# Changing a minibinder against a VapC family ribonuclease

The binder covers a mostly helical patch of its target, a VapC toxin family PIN domain ribonuclease from Gammaproteobacteria. Two stretches of the target chain form this surface, each contributing helix and loop, with aliphatic side chains interspersed among polar and charged ones.

Target sequence: MIYCDTSSLVKLYIIEEHSLWVRETFREQELVTSKVALPEMFSALSRRFDEGTLTESQLQVLKTNILSDWETFTVLDFEELRAAEMVLEHHLRGFDAVHLATALLLQERVEQPVPFSTFDSRLHHAAVAAGLQVLSPEKRPTG

Starting minibinder, 77 residues: MPRRRLRPEDLSPEEREHYEKVKEEAEEAFERLAAEGKGPEDLSKEEAKRLMQILNGLWWDVRDDPAARAILKAAEQ

The predicted pose of the binder on its target:
Amino acid sequence: MIYCDTSSLVKLYIIEEHSLWVRETFREQELVTSKVALPEMFSALSRRFDEGTLTESQLQVLKTNILSDWETFTVLDFEELRAAEMVLEHHLRGFDAVHLATALLLQERVEQPVPFSTFDSRLHHAAVAAGLQVLSPEKRPTG
Amino acid sequence: MPRRRLRPEDLSPEEREHYEKVKEEAEEAFERLAAEGKGPEDLSKEEAKRLMQILNGLWWDVRDDPAARAILKAAEQ
């Protein structure tokens, strides 16, 4: 299993830098994420449509694919107090802290290492500092 | 991870219409490239990025598509 934040999941749907690595790395894996990832992914689609980098038909196809796949992901609720602590401890944005807190609680629950994937540099460093195994390609994310 | 459902028979009529339009636009783009005598090796970074954008929405395993892999590499270079 792999816990994936939104920056990782978007690369399954929108073809961009590191999409090949994501698709190969996540292949045949149970993908775990937070409930917040769905609105975050739709925000990413909306922004690209507004910028003119997606057509309306592409937007609709991507929505269909994400919603179909969402039924196959392990989607976790989150604990707001633990996420709030992660904001202050690691200087994270709110939804990044939700991803970190959710992954740490999952790892505690299953009592074994849970690989963590993100392309956000601050969340990457926070995850390493918190003791998660962070997956990344040879070329590190900038940020 | 389970296989993605990109088959037309699994889609509603409206969903299928959007999928077919995306597929047709991608095919037209590759036909124009071929008519110009260009392969992925001949693409500028900006041309490769535009082709990547045209491929958005086509849900298959791009690791098995050498042209898609070459376009992604050209766009990232």

Every structure and every verdict on binding here comes from computation, not from experiment. Each design is compared with the reference, meaning the best design so far, which at first is the starting binder.

## Val22Ala

Val22Ala is predicted to be strongly deleterious. Val22, in the binder's first helix, rests against target Ser57 and Gln58, and with alanine the binder has no reliably modelled position. Losing two methyl groups probably leaves a gap against the target helix. Valine stays.

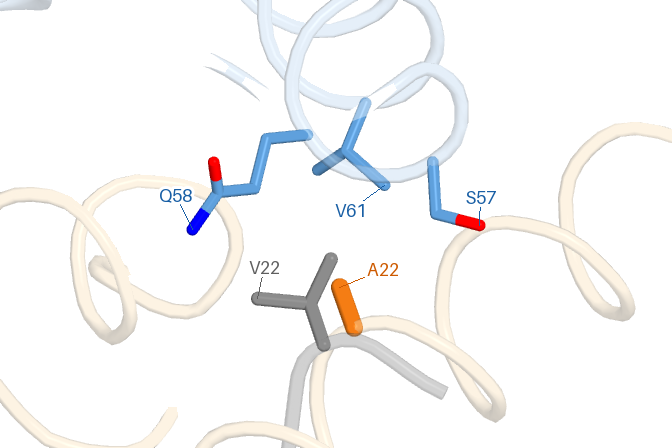
Val22Ala beside target Ser57, Gln58 and Val61, with the old side chain in gray, the new one in orange and target residues in blue. Each close-up shows one of several predicted models, with close polar atoms joined by dashes; the discussion ignores those that don't recur across predictions.

## Asp61Tyr

With Asp61Tyr, the modelled interaction gets much weaker. Asp61, in the loop after the binder's second helix, has no lasting contact with the target, yet the variant cannot be placed with confidence. Lost contacts do not explain this, though a bulky ring might crowd the interface or disturb the loop. The change is dropped.

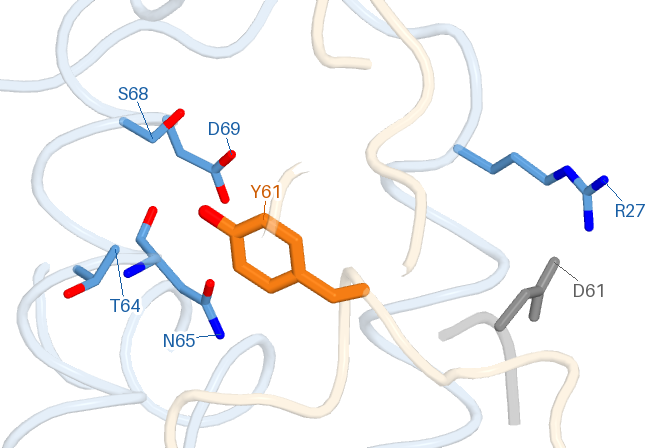
Asp61Tyr overlaid on the earlier design's pose, near target Arg27, Asn65 and Asp69.

## Arg5Leu

Arg5Leu is predicted to be neutral. In this design and its reference, position 5 of the binder's N-terminal loop does not consistently reach the target, so the hydrophobic leucine finds no partner. The reference stands.

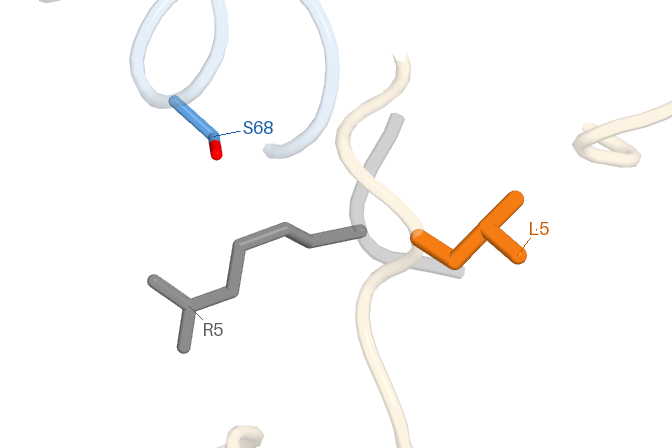
Arg5Leu with target Ser68.

## Arg5Glu

Reversing the charge with Arg5Glu also leaves predicted binding about the same. Glutamate makes no persistent contact either. Elsewhere, binder Glu15 gains a hydrogen bond to target Thr64, and binder Arg63 is no longer near the like-charged target Arg27, with no evident net benefit. Arginine is retained.

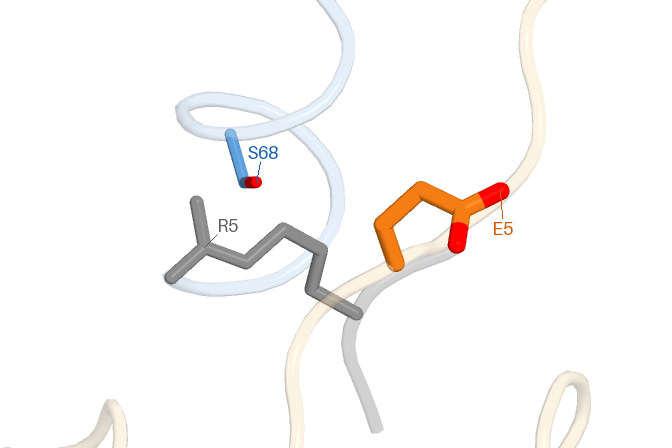
Arg5Glu with target Ser68.

## Met52Leu + Gly57Met

Met52Leu + Gly57Met underperforms in silico by a wide margin. In the binder's second helix, Met52 lies against target Ile15 and Glu16, while Gly57 only grazes target Tyr13, Val61, Leu62 and Asn65. The variant yields no trustworthy model of the complex. A long methionine may not fit where glycine sits, but this design cannot separate the two changes. The pair is discarded.

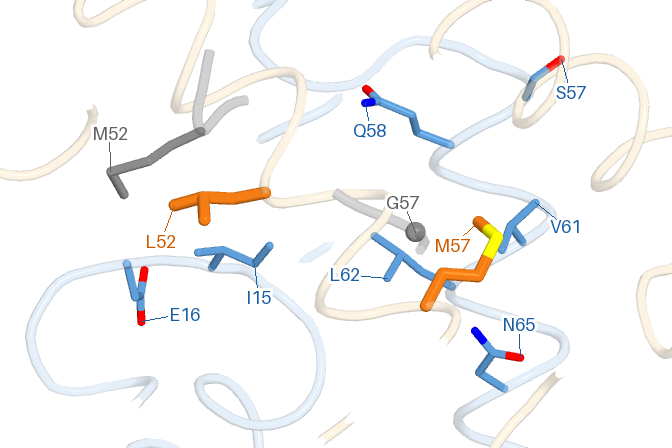
Met52Leu + Gly57Met overlaid on the earlier design's pose, with target Ile15, Glu16, Val61, Leu62 and Asn65.

## Glu76Asp

Glu76Asp is computed to make little difference. Glu76, in the binder's third helix, touches target Glu17 and hydrogen-bonds to the backbone of target His18. The shorter aspartate gives these up, while binder Trp59 picks up target Leu20. The glutamate's contacts seem dispensable or easily offset, and the reference is unchanged.

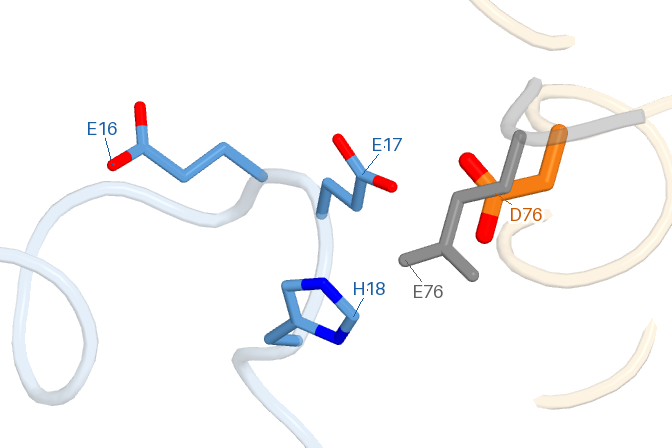
Glu76Asp near target Glu16, Glu17 and His18.

## His18Glu + Val22Leu

The design with His18Glu + Val22Leu is predicted to bind far worse. In the reference's first helix, His18 hydrogen-bonds to target Ser57 and leans on it and on target Gln60, with binder Val22 a turn away. The variant's placement is uncertain. Glutamate lacks histidine's flat ring and leucine needs more room than valine, so either could spoil the fit. Neither is kept.

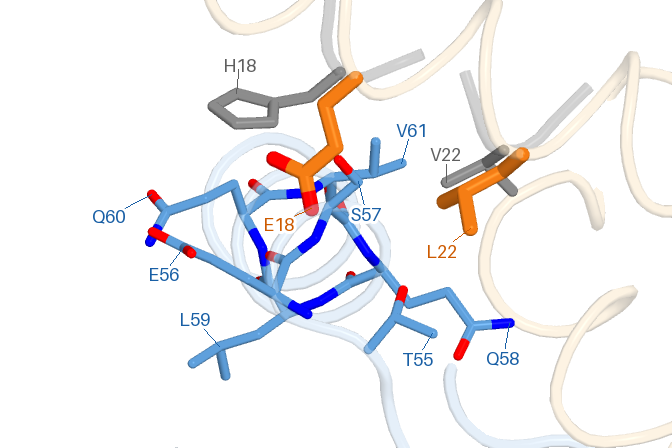
His18Glu + Val22Leu overlaid on the earlier design's pose, facing target Ser57, Gln58, Gln60 and Val61.

## Met1Ser + Asp61Glu

Met1Ser + Asp61Glu comes out neutral in silico and is not carried forward. The binder's terminal Met1 only brushes target Gln29 and Glu30, and neither new residue holds a contact. Binder position 61 thus appears to accept another acidic side chain far more readily than tyrosine.

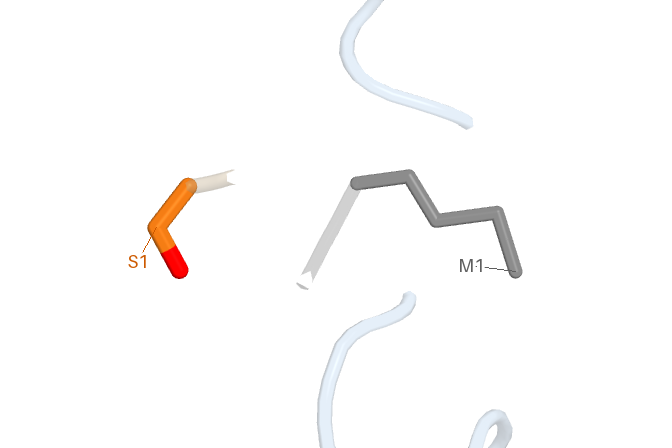
Met1Ser, with the old binder overlaid on the new pose and no target residue near enough to draw.

## Arg3Asn + Gly57Val

Arg3Asn + Gly57Val is predicted to be beneficial and becomes the reference. Binder loop position 3 has no stable contact before or after. Binder Val57, however, nestles against target Gln58, Val61 and Leu62, and its backbone hydrogen-bonds to target Asn65.

The surroundings adjust too. Binder Glu25 gains hydrogen bonds to target Thr55 and Gln58, and binder Gln53 now bonds to the backbone of target Tyr13. The backbones of binder Gln53 and Ile54 release target Gln58, and binder Met52 leaves target Glu16. A compact hydrophobic group filling space left by glycine is a plausible cause of the gain, although Gly57Val is not tested alone.

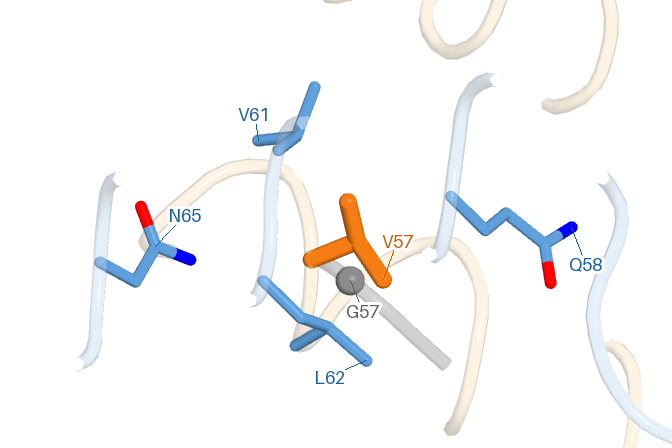
Gly57Val among target Gln58, Val61, Leu62 and Asn65.

## Pro2Ile + Arg4Lys

With Pro2Ile + Arg4Lys, the modelled interaction holds about level. In the binder's N-terminal loop, Pro2 contacts target Leu31, Asp69 and Phe73, whereas isoleucine contacts target Leu12 and Leu31. Binder Lys4 forms a salt bridge with target Asp69, which arginine hardly reaches. A new bridge need not pay off, perhaps because ordering a loop and stripping water from charges carry costs. The pair is not adopted.

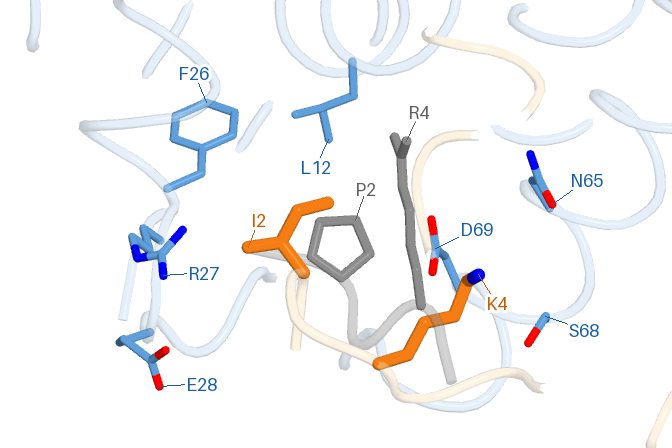
Pro2Ile + Arg4Lys with target residues including Leu12, Phe26, Asn65 and Asp69.

## Ala75Lys

Ala75Lys outperforms the reference in silico and is carried forward. Ala75, in the binder's third helix, skims target Ile15, and lysine has no regular partner on the target, so direct contact does not explain the gain.

Elsewhere, binder Arg63 gains packing with target Leu20 and a salt bridge to target Glu24, and the backbone of binder Trp60 hydrogen-bonds to target Arg23. Binder Arg69 loses its bridge to that same glutamate, while binder Leu72 and Glu76 lose packing with target Ile15 and His18, respectively. Lysine may act indirectly, by shifting how this helix and the preceding loop sit.

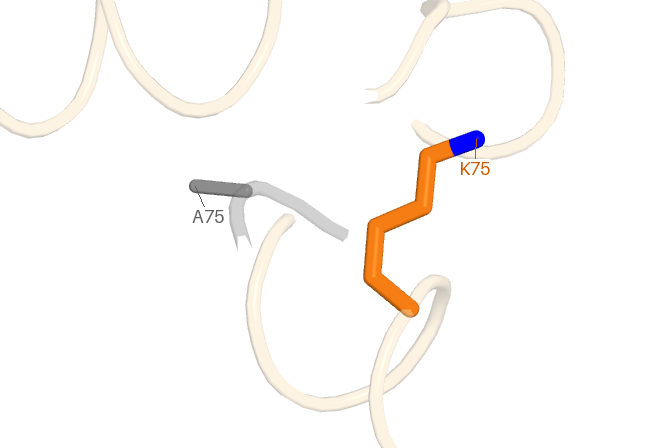
Ala75Lys, with the old binder overlaid on the new pose and no target residue within drawing distance.

## Arg63Ala + Leu72Glu

Arg63Ala + Leu72Glu is computed to be highly unfavorable. Alanine in the binder loop removes the salt bridge to target Glu24 and most of the contact with target Leu20, though it also removes a like charge near target Arg27. Binder Glu72, in the third helix, still meets target Leu20, but sets a charge against a hydrophobic side chain. Binder Lys49 also loses target Ile15, and binder Val57 its hydrogen bond to target Asn65. Either change could be responsible, and both are dropped.

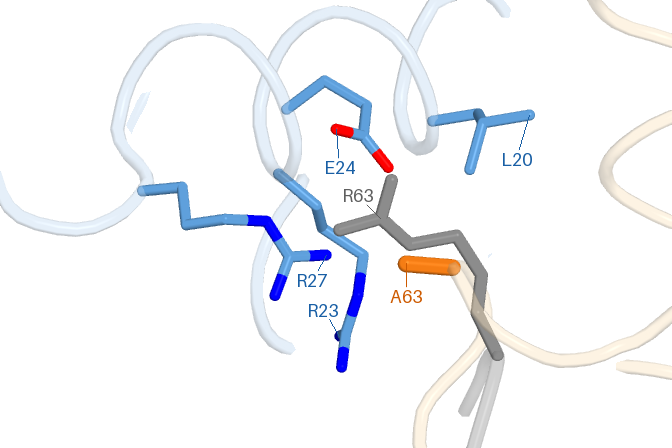
Arg63Ala opposite target Leu20, Arg23, Glu24 and Arg27.

## Gln53Lys

Gln53Lys makes the modelled interaction much weaker. Gln53, in the binder's second helix, hydrogen-bonds to the backbone of target Tyr13 and Ile15 and rests on target Leu54. With lysine, no dependable binding arrangement emerges. A glutamine amide both donates and accepts hydrogen bonds, whereas lysine's amine only donates, which may suit this stretch of backbone poorly. Glutamine stays.

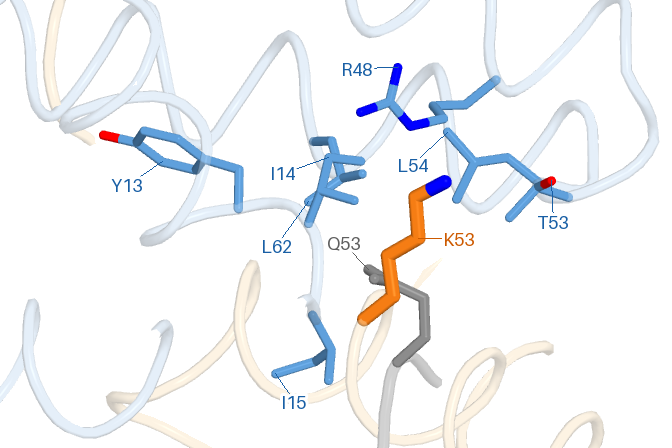
Gln53Lys overlaid on the earlier design's pose, near target Tyr13, Ile14, Ile15 and Leu54.

## Arg4Met + Gln53Arg

Arg4Met + Gln53Arg is predicted to be severely deleterious and is set aside. The complex again cannot be modelled with confidence. Binder Arg4 has no firm contact in the reference, so suspicion falls on position 53, where arginine, like lysine, is long, charged and a donor only. The paired change leaves that unproven.

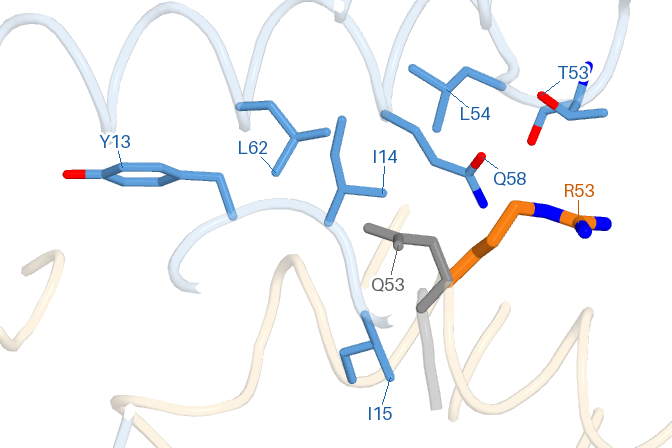
Gln53Arg with target Tyr13, Ile15, Leu54 and Gln58.

## Met52Leu

With Met52Leu alone, the design is predicted to bind better, and it becomes the reference. From the binder's second helix, leucine lies against target Ile15 just as methionine does, so the contacts do not reveal why. A branched, less flexible side chain may settle there at lower cost. This result points to Gly57Met as the likely liability in the earlier pair, although the surrounding sequence now differs.

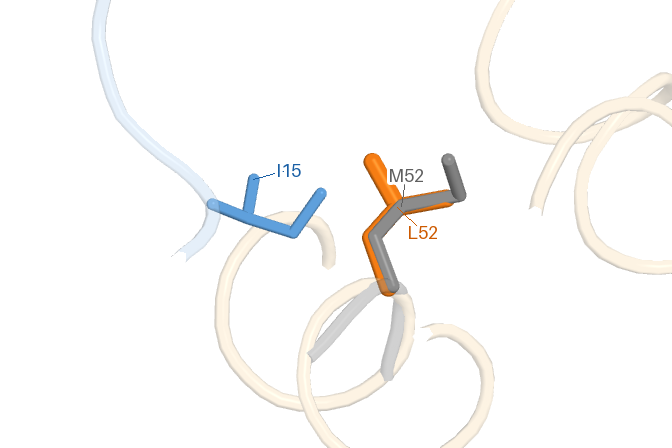
Met52Leu beside target Ile15.

## Gln53Val

Gln53Val underperforms heavily in silico and is not kept. Valine loses the hydrogen bonds to the target backbone and the packing with target Leu54, leaving only a glancing contact with target Ile15. Binder Lys49 also loses its contact with that isoleucine. Since both charged and hydrophobic replacements fare poorly, the missing amide is the simplest shared explanation.

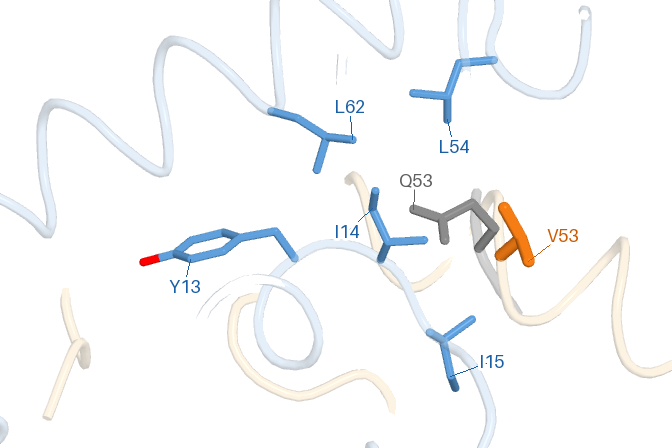
Gln53Val near target Tyr13, Ile14, Ile15 and Leu54.

## The resulting design

The best design carries Arg3Asn + Met52Leu + Gly57Val + Ala75Lys. It is predicted to bind far better than the starting binder, and its interface is modelled with confidence.

Final sequence: MPNRRLRPEDLSPEEREHYEKVKEEAEEAFERLAAEGKGPEDLSKEEAKRLLQILNVLWWDVRDDPAARAILKAKEQ

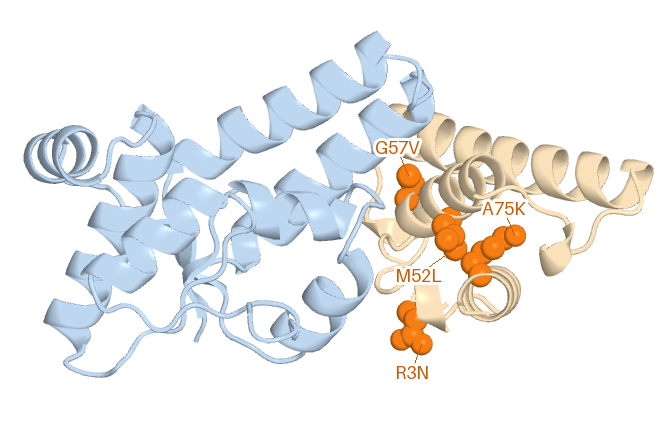
The whole final complex, with the target pale blue, the binder pale orange and side chains that differ from the start as orange spheres.

## What this target wants from a binder

In the binder's second helix, the predictions favor amides flanked by compact hydrophobic side chains. Binder Gln53 and Asn56 hydrogen-bond to the target backbone between Leu12 and Ile15, although only the glutamine is probed by substitution. Leucine at binder position 52 suits target Ile15, and valine at 57 fits against target Gln58, Val61 and Leu62.

In the first helix, they favor keeping binder Val22, and probably His18, against the target helix around Ser57, with binder Glu25 bonding to target Thr55 and Gln58. On the other flank, the favored arrangement pairs binder Arg63 with target Glu24 and sets binder Leu72 against target Leu20, with apparently indirect help from binder Lys75.

The predictions argue against replacing binder Gln53, shrinking Val22 to alanine, putting tyrosine at 61, removing Arg63 and Leu72 together and, less certainly, placing methionine at 57. Changes confined to the binder's N-terminal loop or position 76 make little computed difference. Binder Arg5 does form a salt bridge with target Asp69 in the final model, however, so its earlier tolerance may not carry over.